The target is a DUF4283 domain-containing protein from apricot (Prunus armeniaca), and the sequence used here may be one domain of it. Its site combines a largely hydrophobic face of β-strands, edged by lysines, with a helix near the N-terminus.

Target sequence: MEDDATQLVIQLEGNVGLGEVHNGIPLIGVLMADKLPNQGATKEILRKSWEQLGEAKILVVKDNLLAITVESEEMARRIIEGGPWAVMGYALSIHHC

The starting design, an 81-residue minibinder with three helices: DQIEELAELLLEILAAMIEEIKENEEDIEDLLEFMKIFAQYFKRLFQKLAENGGGDNEELIRRAEKYGEQFYEVLKKIYKQ

Structure prediction before any mutation:
Amino acid sequence: MEDDATQLVIQLEGNVGLGEVHNGIPLIGVLMADKLPNQGATKEILRKSWEQLGEAKILVVKDNLLAITVESEEMARRIIEGGPWAVMGYALSIHHC
Amino acid sequence: DQIEELAELLLEILAAMIEEIKENEEDIEDLLEFMKIFAQYFKRLFQKLAENGGGDNEELIRRAEKYGEQFYEVLKKIYKQ
């Protein structure tokens, strides 16, 4: 019972290797705006922009910061190389972790 | 400098995810998956900073340890039930 939470932290601190993957490849998006005008529209625009590449999960973190996971390194590579991206007229900078 | 900027962004993302879990009880599963994925790469990045950086990386490493402890405390609360 406590072993599950402890095991997760141990994996984060020591045993989870750089090659281990949990359902996705992380990307960071930074929108060149002071605040997002609409989180739902932002997510939908990006999902539509990337739908031919694969499925992306998007979490808006803060006003202009996006946590993004994609299903493969190939999709991540195409997103990084396919820039520049924009949402509602604001430039979007994508970073591969 | 770019590695340091990326580390700052990852720290901000991790901190925001921790705060979201504390405030939200219903959509935790997706948020936990984000946290697991980002924390995995966060640790990799900070290991590289420790190998290649000078003294400037010590503050980033201390901040990473603080957020790691906060993450652990959140997980303990979630999995104690």

Every structure and binding outcome here comes from prediction, with nothing measured by experiment. Each variant is made from the current lead, initially the starting design, and compared with it.

## Variant 1: I13M/L31F

Problem: What happens when I13M/L31F swaps hydrophobic side chains in binder helices 1 and 2?

Solution: Predicted binding is unchanged, and the edits are dropped. M13 keeps target I28, trading L65 for V61, L66 and A67. F31 rests against target L59, which leucine only grazed. Wider contact brings no evident advantage here.

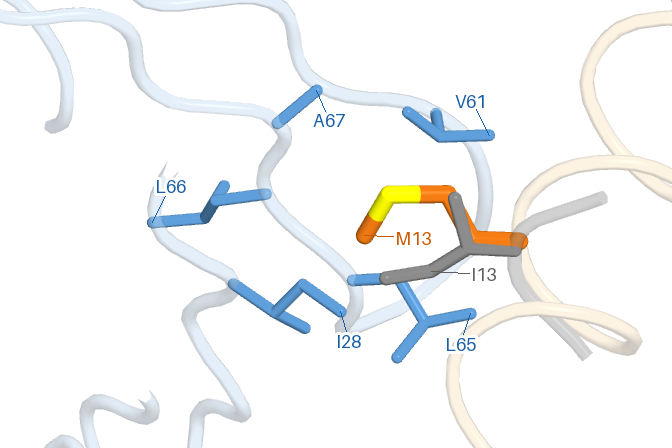
I13M beside target I28, V61, L65, L66 and A67, with the old side chain gray, the new one orange and target residues blue. Each close-up shows one of several predicted models, with close polar atoms joined by dashes; the text follows the consensus of the predictions, so the two can differ.

## Variant 2: F34I/L75V

Problem: How does the binder fare with smaller side chains in helices 2 and 3, through F34I/L75V?

Solution: Predicted binding holds level, so the current lead stays. F34 spans target K57 to L59 and A67 to T69, whereas isoleucine reaches only K57 and T69. New contacts, including a salt bridge from binder D30 to target K57, may compensate. Neither residue at binder position 75 steadily meets the target.

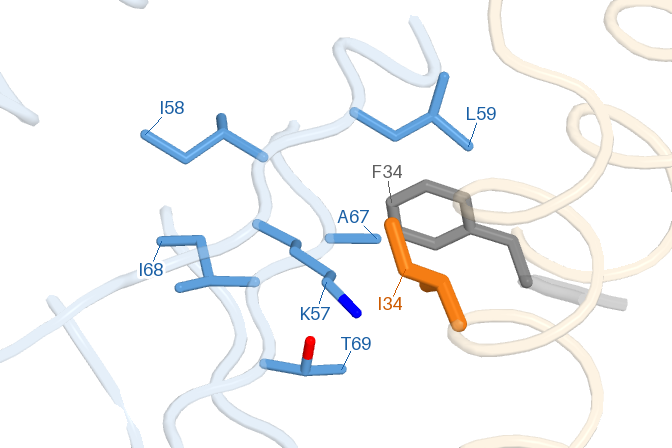
F34I with target K57 to L59 and A67 to T69.

## Variant 3: F34Q/Q47K

Problem: What if F34Q/Q47K makes binder helix 2 more polar?

Solution: There is little change in predicted binding, and neither edit is kept. Q34 replaces the ring's broad packing with a hydrogen bond to target T69, perhaps an even trade. Binder position 47 has no lasting target contact before or after.

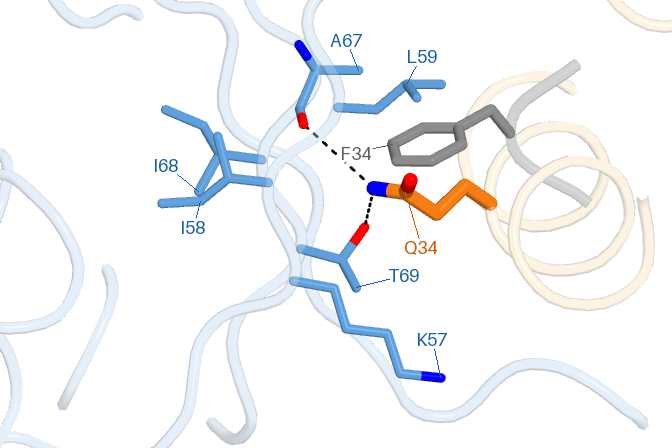
F34Q with target T69 and nearby K57, L59 and A67.

## Variant 4: E20M/K77E

Problem: What comes of E20M/K77E, which removes a charge in binder helix 1 and reverses one in helix 3?

Solution: Predicted binding is improved, and this becomes the current lead. E20 had no steady target partner, but M20 lies against target L59 and V61, and binder M17 also reaches V61. This nonpolar patch plausibly suits methionine better than glutamate. Binder position 77 stays off the interface, though the two edits' effects cannot be separated.

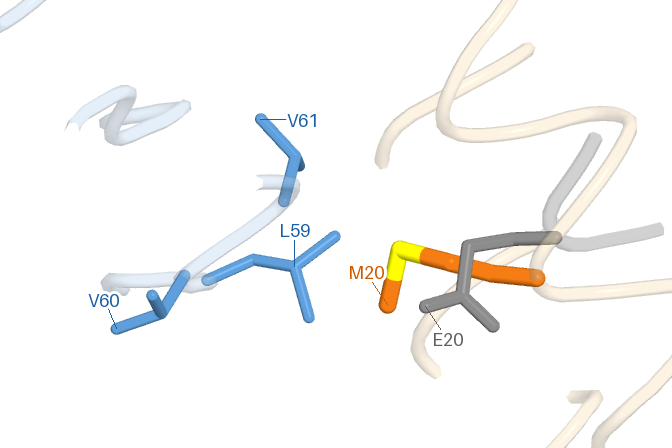
E20M beside target L59, V60 and V61.

## Variant 5: L75V/Y79R

Problem: Does L75V/Y79R, near the end of binder helix 3, make a difference?

Solution: Predicted binding stays about the same, and the pair is set aside. L75 only brushed target V16, and Y79 had no stable contact. Now V75 meets target N15 and R79 hydrogen-bonds to that residue's backbone, a bond that may merely replace one with water.

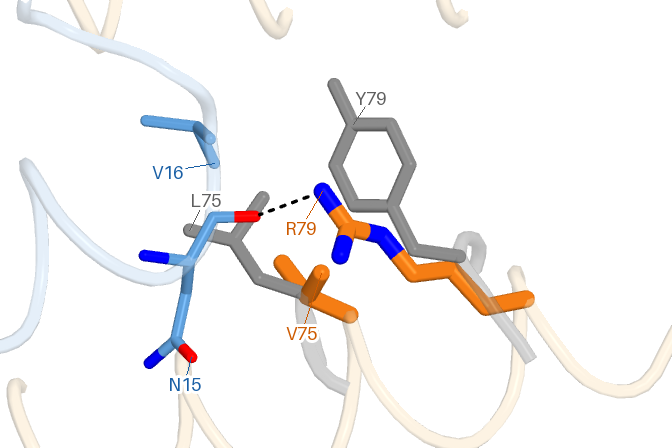
L75V/Y79R near target N15 and V16, with the old binder laid onto the new pose.

## Variant 6: L6I/A7L

Problem: What is the effect of L6I/A7L, early in binder helix 1?

Solution: The pair improves predicted binding and is carried forward. The edited residues' contacts do not explain why: L6 lay against target C97, I6 just skims H96, and binder position 7 has no steady contact either way. The benefit may be indirect, as binder L31 and F46 gain target L59 and A5 respectively, and binder E33 forms a salt bridge with target K57.

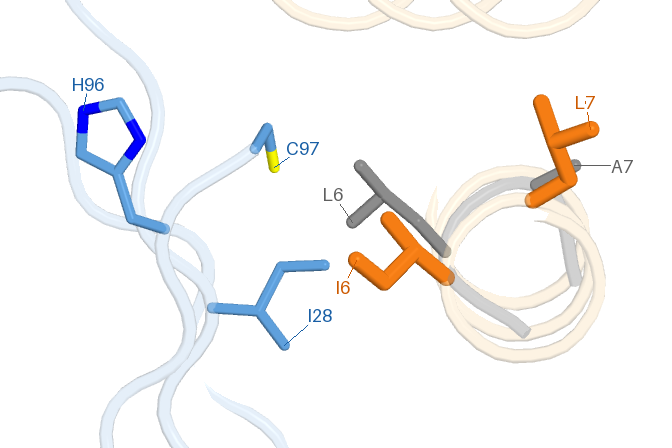
L6I/A7L near target I28, H96 and C97.

## Variant 7: F38V/F46V

Problem: What follows when F38V/F46V replaces two rings in binder helix 2 with valines?

Solution: Predicted binding is greatly reduced, and the variant is discarded. F38 covered target P26, A67 and I68, while F46 met target A5. Neither valine holds a contact, probably for lack of reach, and binder M17 and M20 also lose target L59. The loss cannot be assigned to either edit alone.

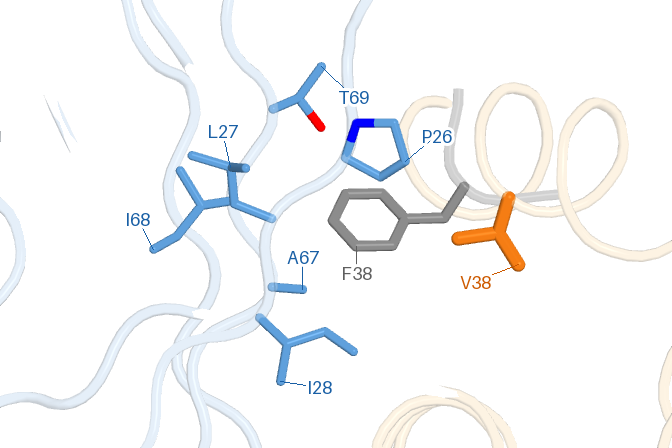
F38V facing target P26 to I28 and A67 to T69.

## Variant 8: K36R/A50G

Problem: How does the design respond to K36R/A50G in binder helix 2?

Solution: With predicted binding unchanged, the current lead stands. K36 lightly touched target V16, L18 and E20, and arginine keeps the positive charge while settling against V16. Binder position 50 remains out of contact. Elsewhere, binder L32 gains target V16 while binder E12 loses its salt bridge to target K62, changes that may cancel.

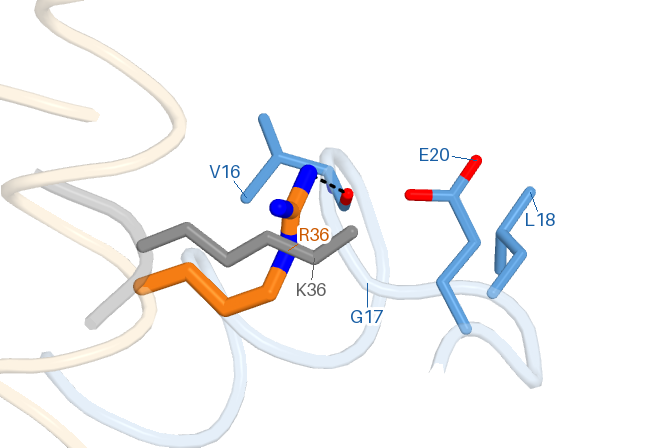
K36R near target V16, L18 and E20.

## Variant 9: M20K/I37L

Problem: What does M20K/I37L do, adding a charge to binder helix 1 and moving a side-chain branch in helix 2?

Solution: It leaves predicted binding much as it was and is not adopted. K20 loses target L59 but retains V61, suggesting that lysine's long carbon chain can partly stand in for methionine. L37 keeps target P26 and T69 while giving up G24.

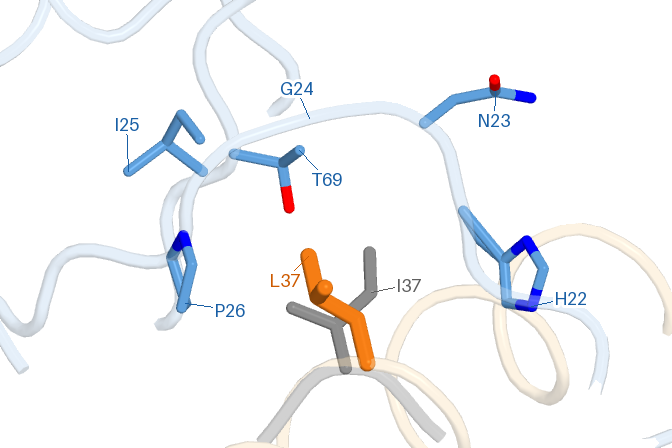
I37L beside target G24, P26 and T69.

## Variant 10: L31I/E33K

Problem: What results from L31I/E33K, a conservative swap and a charge reversal in binder helix 2?

Solution: Predicted binding is steady, and both edits are left behind. I31 meets target L59 just as leucine did. K33 loses the salt bridge to target K57, which suggests that this charge pair contributes little.

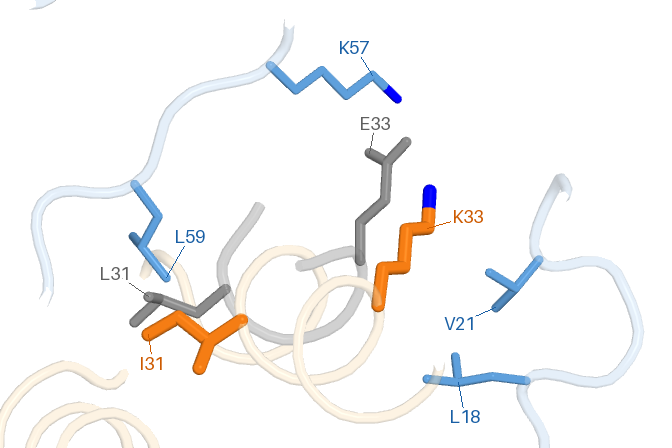
L31I/E33K with target L18, V21, K57 and L59.

## Variant 11: E26K/F42N

Problem: Where does E26K/F42N, in a binder loop and helix 2, take the design?

Solution: Predicted binding is sharply reduced, so the current lead is retained. Previously E26 lay against target L59 and F42 against target L8. The variant cannot be placed reliably on the target, so its contacts are unknown. A small polar asparagine may be a poor partner for leucine, but the charge reversal could also matter.

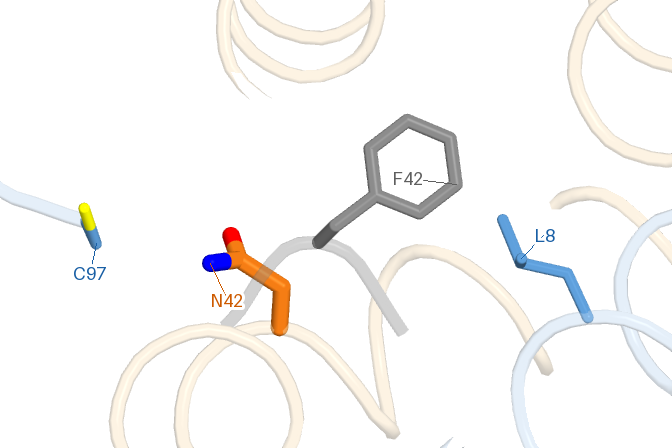
F42N with target L8 and C97.

## Variant 12: A15E/Q40K

Problem: What happens when A15E/Q40K adds opposite charges to binder helices 1 and 2?

Solution: Improved predicted binding makes this the current lead. The contacts offer no clear reason. Binder position 15 stays off the target, and K40 gives up glutamine's hydrogen bond and packing with target H22 for a glancing touch on E13. Binder Y67 gains target L12, while binder K43 trades its salt bridge with target E13 for contact with T6.

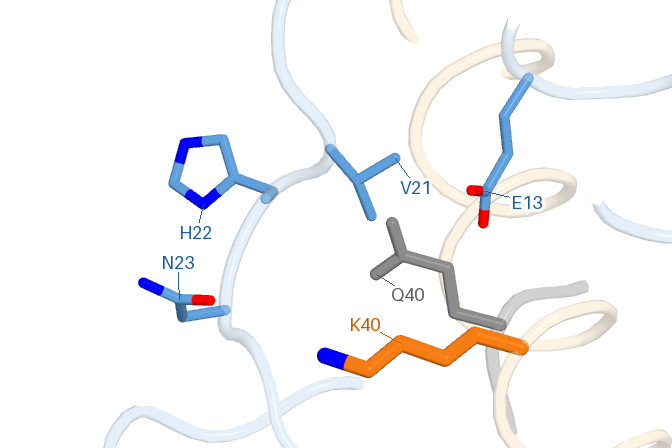
Q40K near target E13, V21 and H22.

## Variant 13: F38H/K48R

Problem: How does F38H/K48R fare, with a more polar ring and a different basic residue in binder helix 2?

Solution: No real shift in predicted binding appears, and the variant is passed over. H38 preserves phenylalanine's contacts with target P26 and A67 and adds a hydrogen bond to the backbone of L27. A flat ring seems to fill this spot where valine does not. Binder position 48 engages the target in neither form.

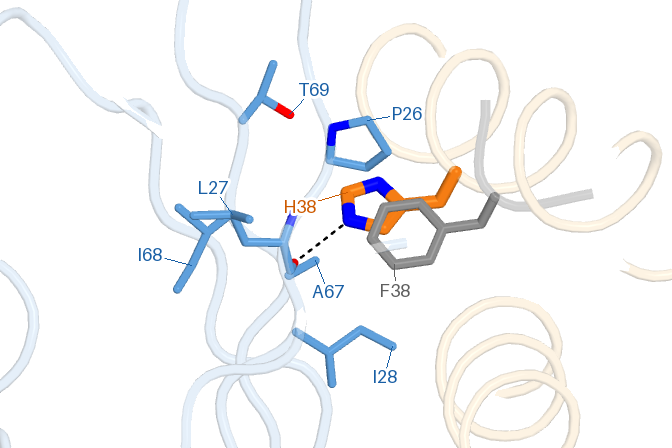
F38H beside target P26, L27 and A67.

## Variant 14: I13V/F38H

Problem: What if that histidine comes with a shorter side chain in binder helix 1, as I13V/F38H?

Solution: Again predicted binding is unchanged, and the current lead remains. V13 keeps target I28 and adds V61 and L65, while H38 repeats its packing and backbone bond. Binder Y67 and F71 lose target L12, possibly offsetting the gains.

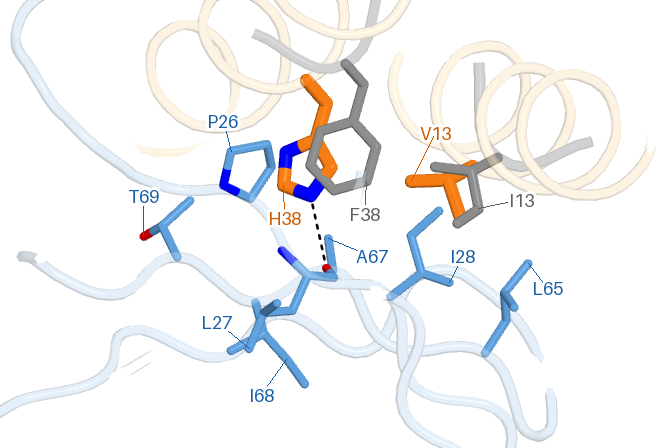
I13V/F38H with target P26, L27, I28, L65 and A67.

## Variant 15: K36P/F38H

Problem: What does the same histidine give alongside a proline in binder helix 2, as K36P/F38H?

Solution: Predicted binding is reduced, and the edits are rejected. In the current lead, K36 hydrogen-bonds to the backbone of target L18 and lies along L18 and V21, whereas proline scarcely reaches L18. H38 behaves as it did when tolerated, so proline is the likelier cause, through lost contacts or a distorted helix.

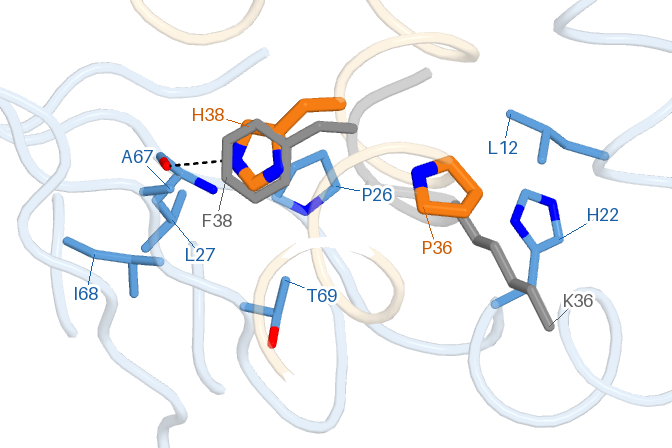
K36P/F38H with target H22, P26, L27 and A67.

## Variant 16: K48R/Y67F

Problem: What comes of K48R/Y67F, which keeps a charge in binder helix 2 and removes a hydroxyl in helix 3?

Solution: Predicted binding is improved, and both edits are kept. F67 meets target L12 as tyrosine did, and binder position 48 still has no steady partner. Binder F42 gains target L12 and binder K43 regains its salt bridge to target E13, though other contacts lapse. A less polar ring may suit target L12, but neither edit is tested alone.

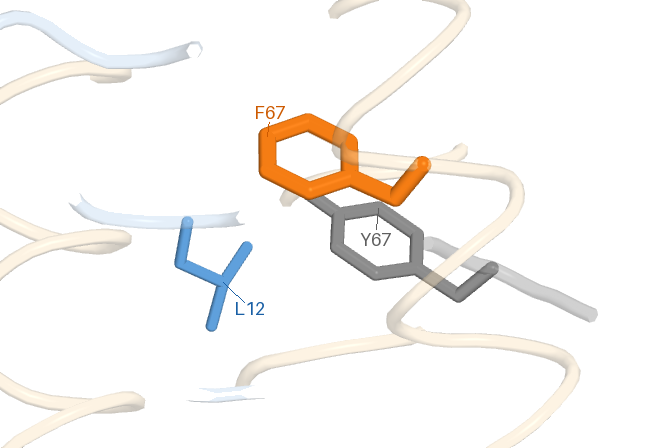
Y67F beside target L12.

## What the target wants

Variant 16 is the best design overall, with predicted binding greatly improved over the start and a confidently modelled interface. It carries L6I/A7L/A15E/E20M/Q40K/K48R/Y67F/K77E.

Final sequence: DQIEEILELLLEILEAMIEMIKENEEDIEDLLEFMKIFAKYFKRLFQRLAENGGGDNEELIRRAEKFGEQFYEVLKEIYKQ

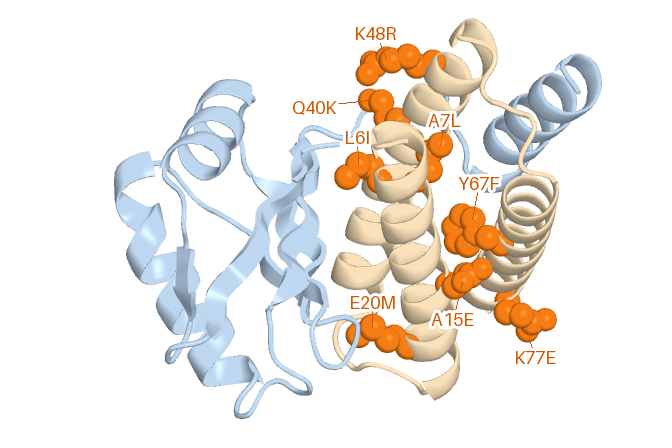
The final complex, with the target pale blue, the binder pale orange and side chains that differ from the start as orange spheres.

The predictions favor hydrophobic coverage of both parts of the site. On the strands, binder L9, L10 and I13 cover target I28, binder M17, M20 and L31 cover target L59, and binder F34, I37, F38 and Y41 spread across target P26, A67 and T69. Along the target's helix, binder F42, F46, F67 and F71 bring aromatic rings to target A5, L8, L12 and V16.

On the binder, the models favor a ring at position 38, either phenylalanine or histidine, and a long side chain such as methionine or lysine at 20. Positions 13, 31 and 37 accept other hydrophobic residues, and 34 tolerates even glutamine. Salt bridges to target E13, E20, K57 and K62 border the interface, though none appears essential. The predictions argue against proline within helix 2 and against small replacements for the rings at 38, 42 and 46, with the caution that each warning comes from paired edits.